# Mutating a minibinder against a DinB-like protein

The target is a DinB-like domain-containing protein from a Saprospirales bacterium.

Target sequence: MLLPFEAIIVNRRIFLSMLENYSLEQLNFIPKGYSNNIFWNIAHSVASMQLLVYSLSNSNWRIPKEIVKGYRNGTRPDRLYTQEEVDAVKSILVSSAEQCEKDYNDGYFGDYKGFSTATGFDMNSIEDAINFNLYHEGLHMGYILAIKRFLADIV

Starting binder: MSEKDKKFLQEMAEVAQAHIKFGNETSAEYEELKKNGEDLTEFEARVEKGAEKLDKAFEEIEKKI

This is the structural model for those sequences.
Amino acid sequence: MLLPFEAIIVNRRIFLSMLENYSLEQLNFIPKGYSNNIFWNIAHSVASMQLLVYSLSNSNWRIPKEIVKGYRNGTRPDRLYTQEEVDAVKSILVSSAEQCEKDYNDGYFGDYKGFSTATGFDMNSIEDAINFNLYHEGLHMGYILAIKRFLADIV
Amino acid sequence: MSEKDKKFLQEMAEVAQAHIKFGNETSAEYEELKKNGEDLTEFEARVEKGAEKLDKAFEEIEKKI
Repeated sequence: MLLPFEAIIVNRRIFLSMLENYSLEQLNFIPKGYSNNIFWNIAHSVASMQLLVYSLSNSNWRIPKEIVKGYRNGTRPDRLYTQEEVDAVKSILVSSAEQCEKDYNDGYFGDYKGFSTATGFDMNSIEDAINFNLYHEGLHMGYILAIKRFLADIV
Repeated sequence: MSEKDKKFLQEMAEVAQAHIKFGNETSAEYEELKKNGEDLTEFEARVEKGAEKLDKAFEEIEKKI
């Protein structure tokens, strides 16, 4: 079975390009009507993979716990993010997806716990989680692409 | 993968596509209004309301994750 690691890694390279090419002010910008910014969406995508794939498979995270806890579901940008925080995410953005593929191929993941129907999607295997993760990163990419249109001329 | 699961993935893709479409359309209209020297007040109010609706749709999906 082919899993979507190539597509996930392509998404991570696109996210990395955004972190490299936008200023700290642009990354922190929350357009009127929106609840978050470009940086949070990227960092949240990284944190969410650890929760969906590693936590629910009884497996240790492969990135620093402060990144997982700082950007997981339930967080929001309630302060300006620093360049140091941006740099920390940049440093593991692509490698965390590559490590996930390696961990899958190496049999690192434990028994998958299954995700309840209360979430609207039933994840019953590690493969389900990896497939879901691609769509979840796509959701955040769509939001980022909308925010992006406000950057050049919002004042 | 159940039909329920496929429908949820489709909903996620549709919300992402709606955000992309919204960004493209508002950006195009903004550039036209600026080029013509037109007042932006009503346009900006519509964009803010549209953004609020899409943000709510995003948040509703995110709650299910």

All structures and binding outcomes here are predicted from modeled complexes, not measured.

## 1. Ile20 to Val

Swap Ile20 to Val in the binder's first helix and predicted binding ends up about the same. Isoleucine rests against target Gly142 and Leu145, while the shorter valine reaches only Leu145, so the Gly142 contact seems dispensable. Ile20 stays.

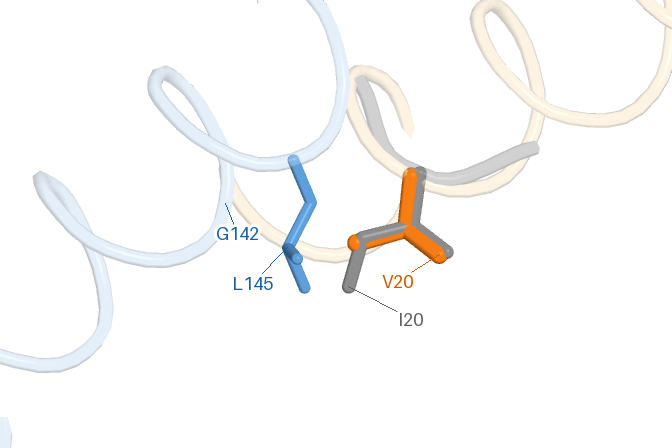
Binder Ile20 to Val near target Gly142 and Leu145, with the old side chain gray, the new one orange and target residues blue. These views use one predicted model apiece and draw its polar contacts as dashes; the text follows the consensus of the predictions, so the two can differ.

## 2. Asp5 to Asn

If you mutate Asp5 to Asn in the first helix, predicted binding goes up. Both residues pack against target Phe121 and Asp122 and hydrogen-bond to the Asp122 backbone. Aspartate also puts a negative charge beside that acidic residue, a repulsion that neutral asparagine probably relieves. This candidate becomes the best design so far.

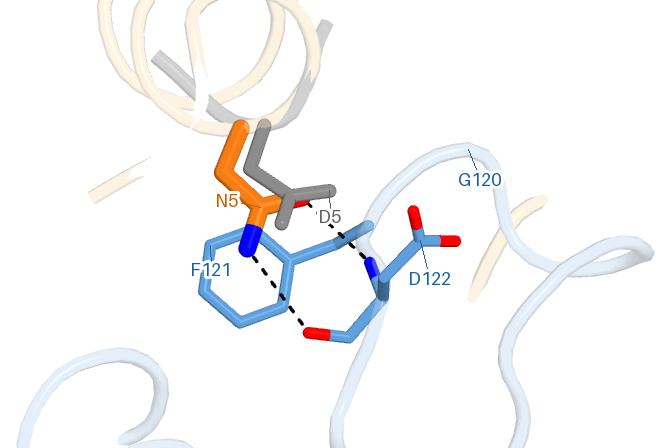
Binder Asp5 to Asn, with target Gly120, Phe121 and Asp122.

## 3. Glu48 to Gln

Taken on its own, Glu48 to Gln in the second helix appears to disfavor binding in the model. Either side chain lies against target Lys32, but glutamine lacks the negative charge that may attract the lysine. Binder His19 and Asp55 also lose packing against target Gly142 and Tyr143, respectively. Glu48 is retained.

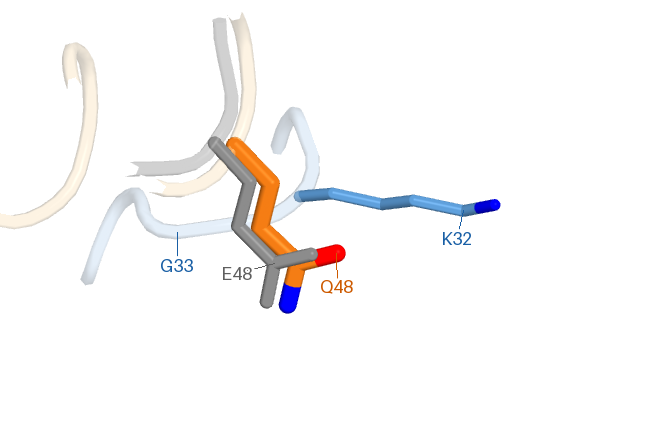
Binder Glu48 to Gln, with target Lys32 and Gly33.

## 4. Glu59 to Asn

Here's what Glu59 to Asn does: it raises predicted affinity. This second-helix position hydrogen-bonds to target Ser35 before and after, so the contacts do not explain the gain. A shorter, neutral partner may sit more comfortably beside the binder's acidic Asp55. Asn59 is carried forward.

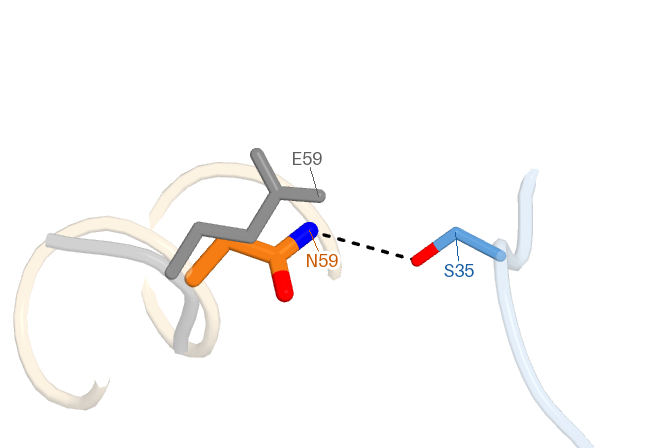
Binder Glu59 to Asn, with target Ser35.

## 5. Phe8 to Leu

Changing Phe8 to Leu in the first helix makes the modeled binder bind far worse. Phenylalanine packs against target Phe121 and Phe132, whereas leucine meets Gly120 and Phe121 but misses Phe132. Spanning this aromatic patch may require a ring. Binder Asn59 also loses its hydrogen bond to target Ser35. Phe8 stays.

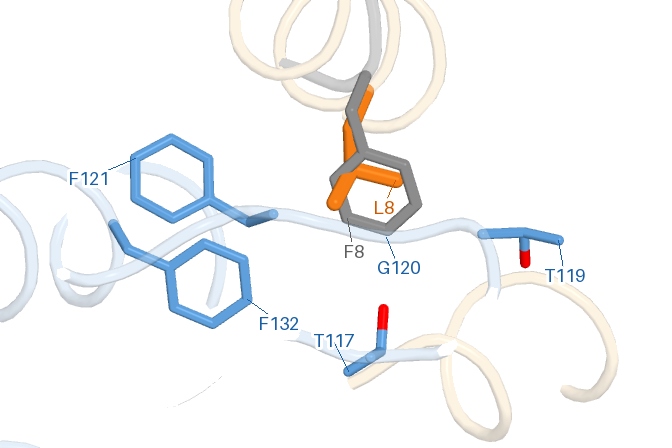
Binder Phe8 to Leu, with target Thr117, Thr119, Gly120, Phe121 and Phe132.

## 6. Phe22 to Tyr

Swap Phe22 to Tyr, also in the first helix, and the predicted result is a much weaker binder. Phenylalanine only grazes target Tyr34 and Phe150, and tyrosine makes no lasting contact. The added hydroxyl may not fit, though such faint contacts hardly explain so large a loss. The mutation is dropped.

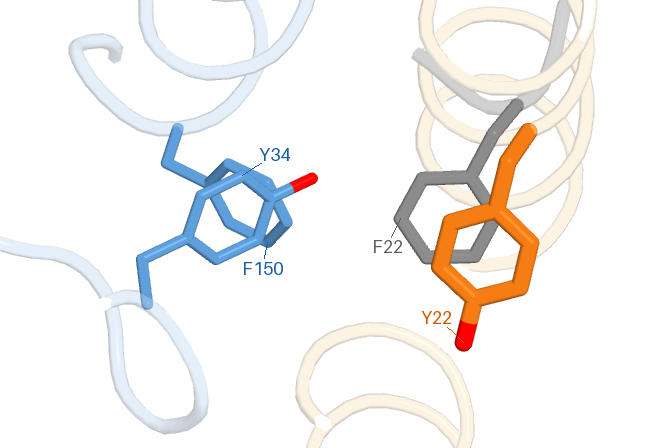
Binder Phe22 to Tyr, with target Tyr34 and Phe150.

## 7. Phe22 to Leu

If you change Phe22 to Leu instead, predicted binding goes down sharply. Leucine brushes target Tyr34 but not Phe150. New packing by binder Thr26 on target Phe150 and binder Glu62 on target His140 does not compensate. Together with the tyrosine result, this suggests that shape matters here. Leucine is not kept.

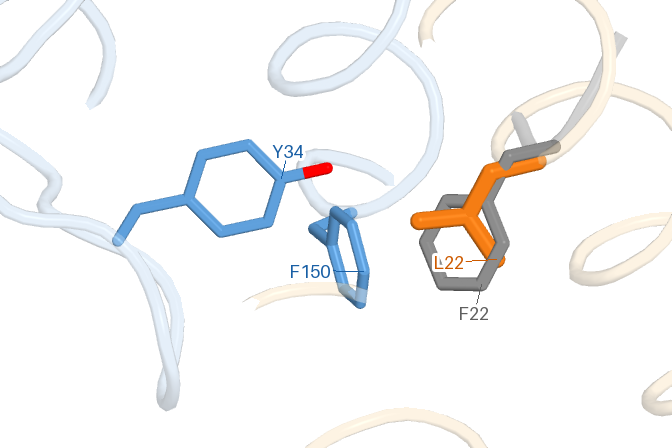
Binder Phe22 to Leu, with target Tyr34 and Phe150.

## 8. His19 to Leu

By itself, His19 to Leu in the first helix appears to favor binding in the model. Histidine lies against target Gly142, Tyr143 and Ala146, and leucine keeps the latter two. This largely nonpolar surface probably prefers a hydrocarbon side chain to a polar ring. Binder Ala16 now reaches target Leu139 and binder Lys4 hydrogen-bonds to the target's Thr117 backbone, while binder Lys64 leaves target Thr119. Leu19 joins the best design so far.

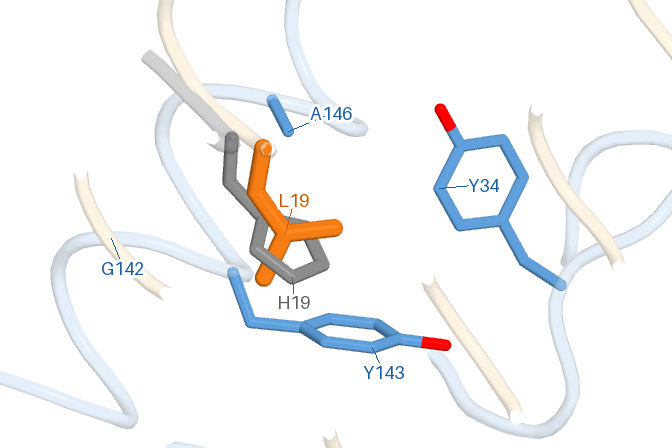
Binder His19 to Leu, with target Tyr34, Gly142, Tyr143 and Ala146.

## 9. Phe8 to Leu

Here's what Phe8 to Leu does with Leu19 in place: it lowers predicted affinity, though less steeply than before. The ring covers target Gly120, Phe121 and Phe132, while leucine touches only Phe121. Losing Phe132 in both backgrounds supports the idea that this position needs phenylalanine's reach. Phe8 remains.

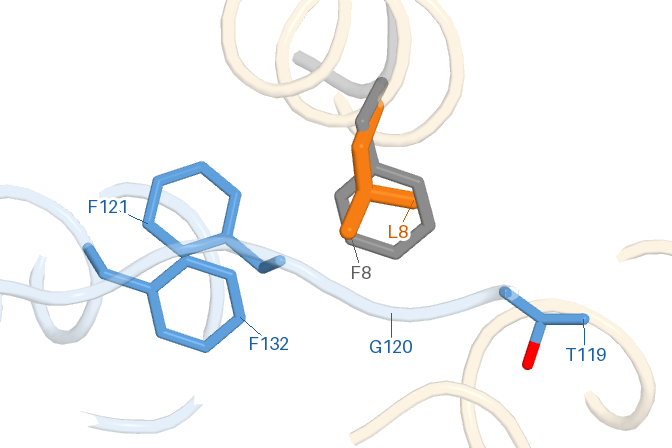
Binder Phe8 to Leu, with target Thr119, Gly120, Phe121 and Phe132.

## 10. Ala13 to Leu

Mutating Ala13 to Leu leaves the modeled binder binding much as before. Neither side chain at this first-helix position makes sustained contact with the target, so the extra hydrophobic bulk apparently has nothing to engage. Ala13 is kept.

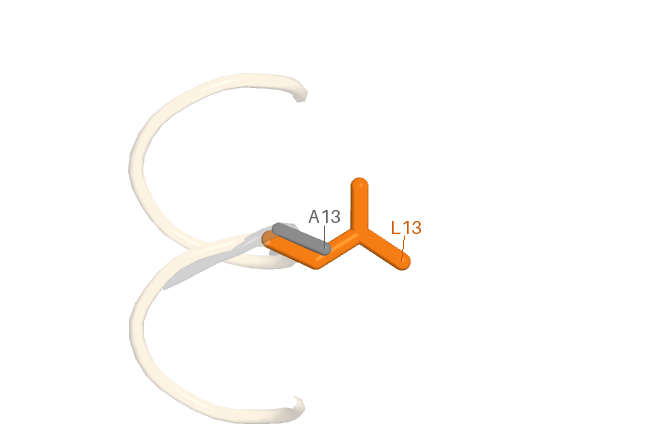
Binder Ala13 to Leu, with no target residue close enough to draw.

## 11. Val47 to Ser

Swap Val47 to Ser in the second helix and the candidate is expected to bind about as well as the best design so far. Valine leans on target Phe150, and the small, polar serine gives up that contact. This packing therefore seems to contribute little. The design keeps Val47.

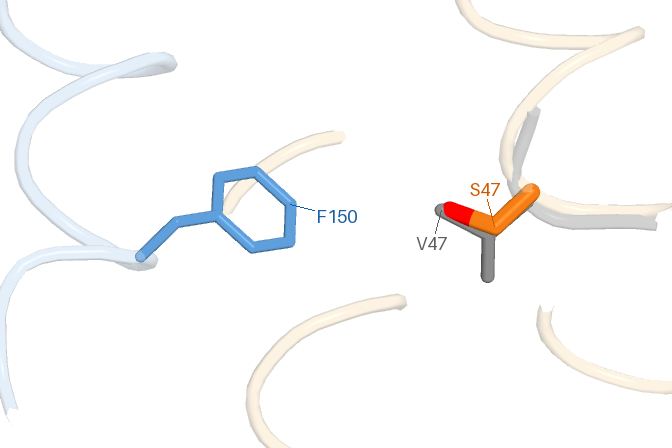
Binder Val47 to Ser, with target Phe150.

## 12. Ile20 to His

If you mutate Ile20 to His, predicted binding stays roughly put. Like valine, histidine keeps target Leu145 and lets go of Gly142, which binder Leu19 now touches. The position seems to tolerate quite different shapes and polarities. Isoleucine remains.

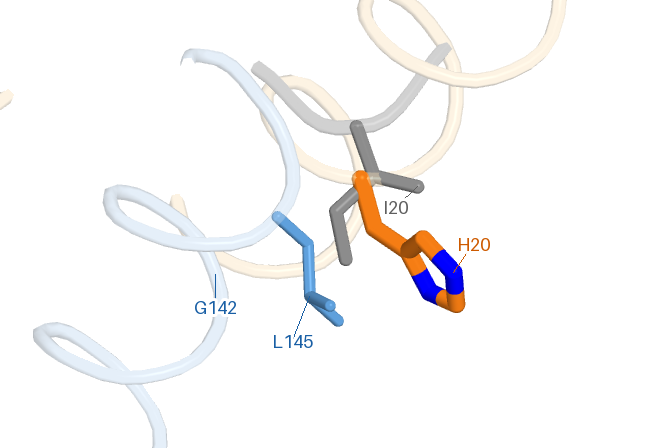
Binder Ile20 to His, with target Gly142 and Leu145.

## 13. Glu62 to Phe

Taken alone, Glu62 to Phe in the second helix appears to disfavor predicted binding strongly. Glutamate hydrogen-bonds to target His44, His136 and His140, which a bulky, nonpolar ring cannot do. The candidate has no reliably modeled binding position, so its contacts are unknown, but the histidine cluster likely needs a polar partner. Glu62 stays.

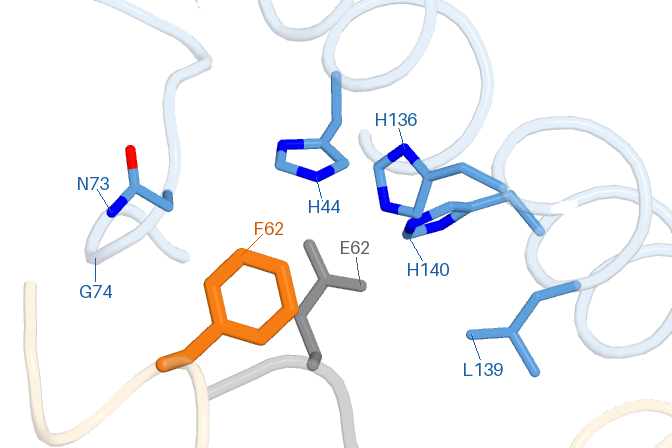
Binder Glu62 to Phe, overlaid on the earlier design's pose, with target His44, Asn73, Gly74, His136, Leu139 and His140.

## 14. Asp55 to Met

Here's what Asp55 to Met does in the second helix: it greatly lowers predicted affinity. Aspartate packs on target Tyr34 and Ser35 and hydrogen-bonds to Tyr143 and to both the side chain and backbone of Ser35. Methionine merely packs against the tyrosines, and binder Asn59 loses its bond to Ser35 too. Hydrophobic contact evidently cannot replace this polar network. Asp55 is retained.

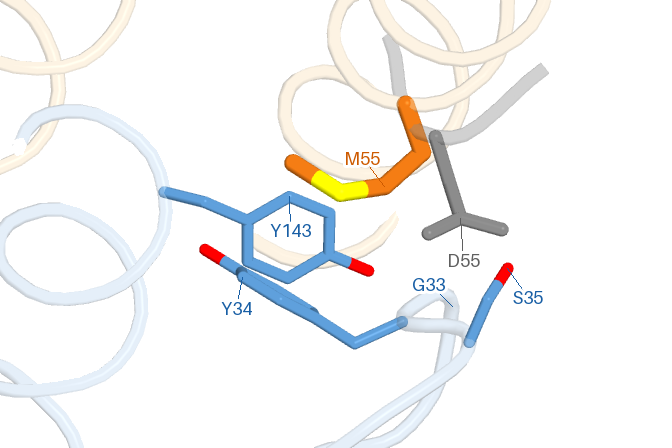
Binder Asp55 to Met, with target Gly33, Tyr34, Ser35 and Tyr143.

## 15. Phe22 to His

Changing Phe22 to His makes the modeled binder bind better. In this background phenylalanine skims only target Tyr34, while histidine lightly touches both Tyr34 and Phe150. Binder Thr26 gains packing on Phe150, but it does so with Leu22 too, so that cannot be the whole explanation. A compact, flat ring may fit where longer tyrosine and branched leucine do not, although the contacts are too faint to settle this. His22 is carried forward.

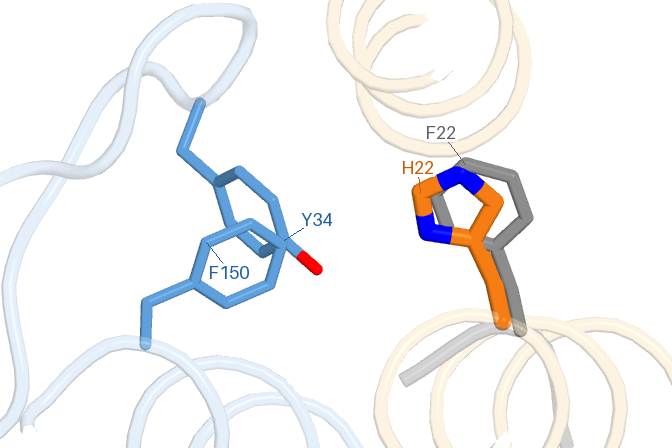
Binder Phe22 to His, with target Tyr34 and Phe150.

## 16. Tyr30 to Ala

Swap Tyr30 to Ala in the first helix and predicted binding ends up essentially unchanged. Tyrosine hydrogen-bonds to target Asp153, while alanine has no persistent contact. Water may replace this bond at little cost. Tyr30 stays.

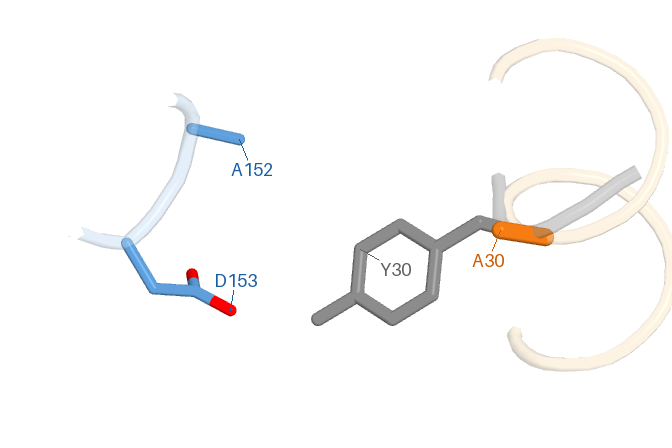
Binder Tyr30 to Ala, with target Ala152 and Asp153.

## 17. Leu9 to Tyr

If you mutate Leu9 to Tyr in the first helix, predicted binding holds about steady. Leucine packs against target Phe121, Phe132 and Tyr135, and tyrosine keeps all but Phe121. Binder Lys4 picks up Phe121 and binder Val15 reaches target Leu139, perhaps offsetting the loss. Leu9 is kept.

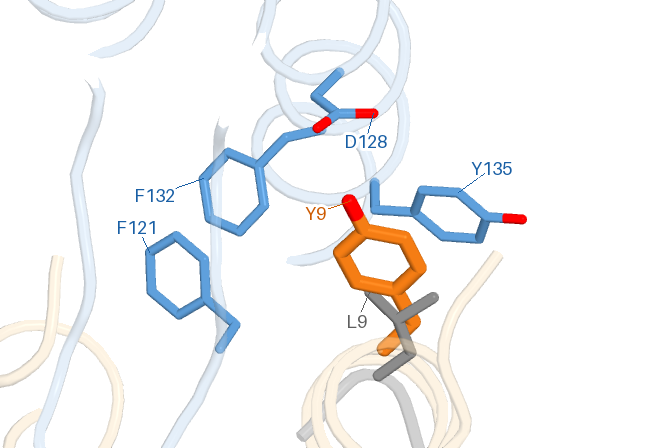
Binder Leu9 to Tyr, with target Phe121, Asp128, Phe132 and Tyr135.

## The final design

The best design overall combines Asp5 to Asn, His19 to Leu, Phe22 to His and Glu59 to Asn. Its interface is modeled with confidence, and it is predicted to bind far better than the starting binder.

Final binder: MSEKNKKFLQEMAEVAQALIKHGNETSAEYEELKKNGEDLTEFEARVEKGAEKLDKAFNEIEKKI

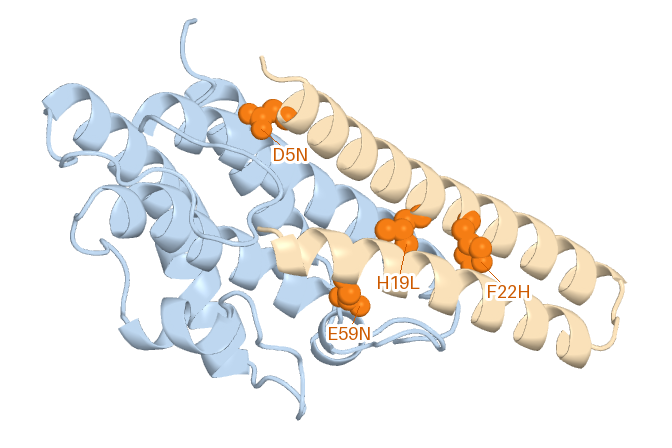
The final complex, with the target pale blue, the binder pale orange and the side chains that differ from the start as orange spheres.

## What this target wants

The predictions favor two polar anchors on the binder's second helix: Asp55 against target Ser35 and Tyr143, and Glu62 against target His44, His136 and His140. On the first helix, they favor aromatic Phe8 across target Phe121 and Phe132, nonpolar Leu19 on target Tyr143 and Ala146, and histidine's small ring at position 22, near target Tyr34 and Phe150.

Preferred charge depends on the neighbor. Neutral asparagine does better at binder position 5, beside target Asp122, and at 59, beside target Ser35, while glutamate does better at 48, beside target Lys32. Binder positions 9, 13, 20, 30 and 47 tolerate the replacements tried, without predicted gain.

The models argue against hydrophobic replacements for the polar anchors, leucine at binder position 8, tyrosine or leucine at 22, and removing the charge at 48.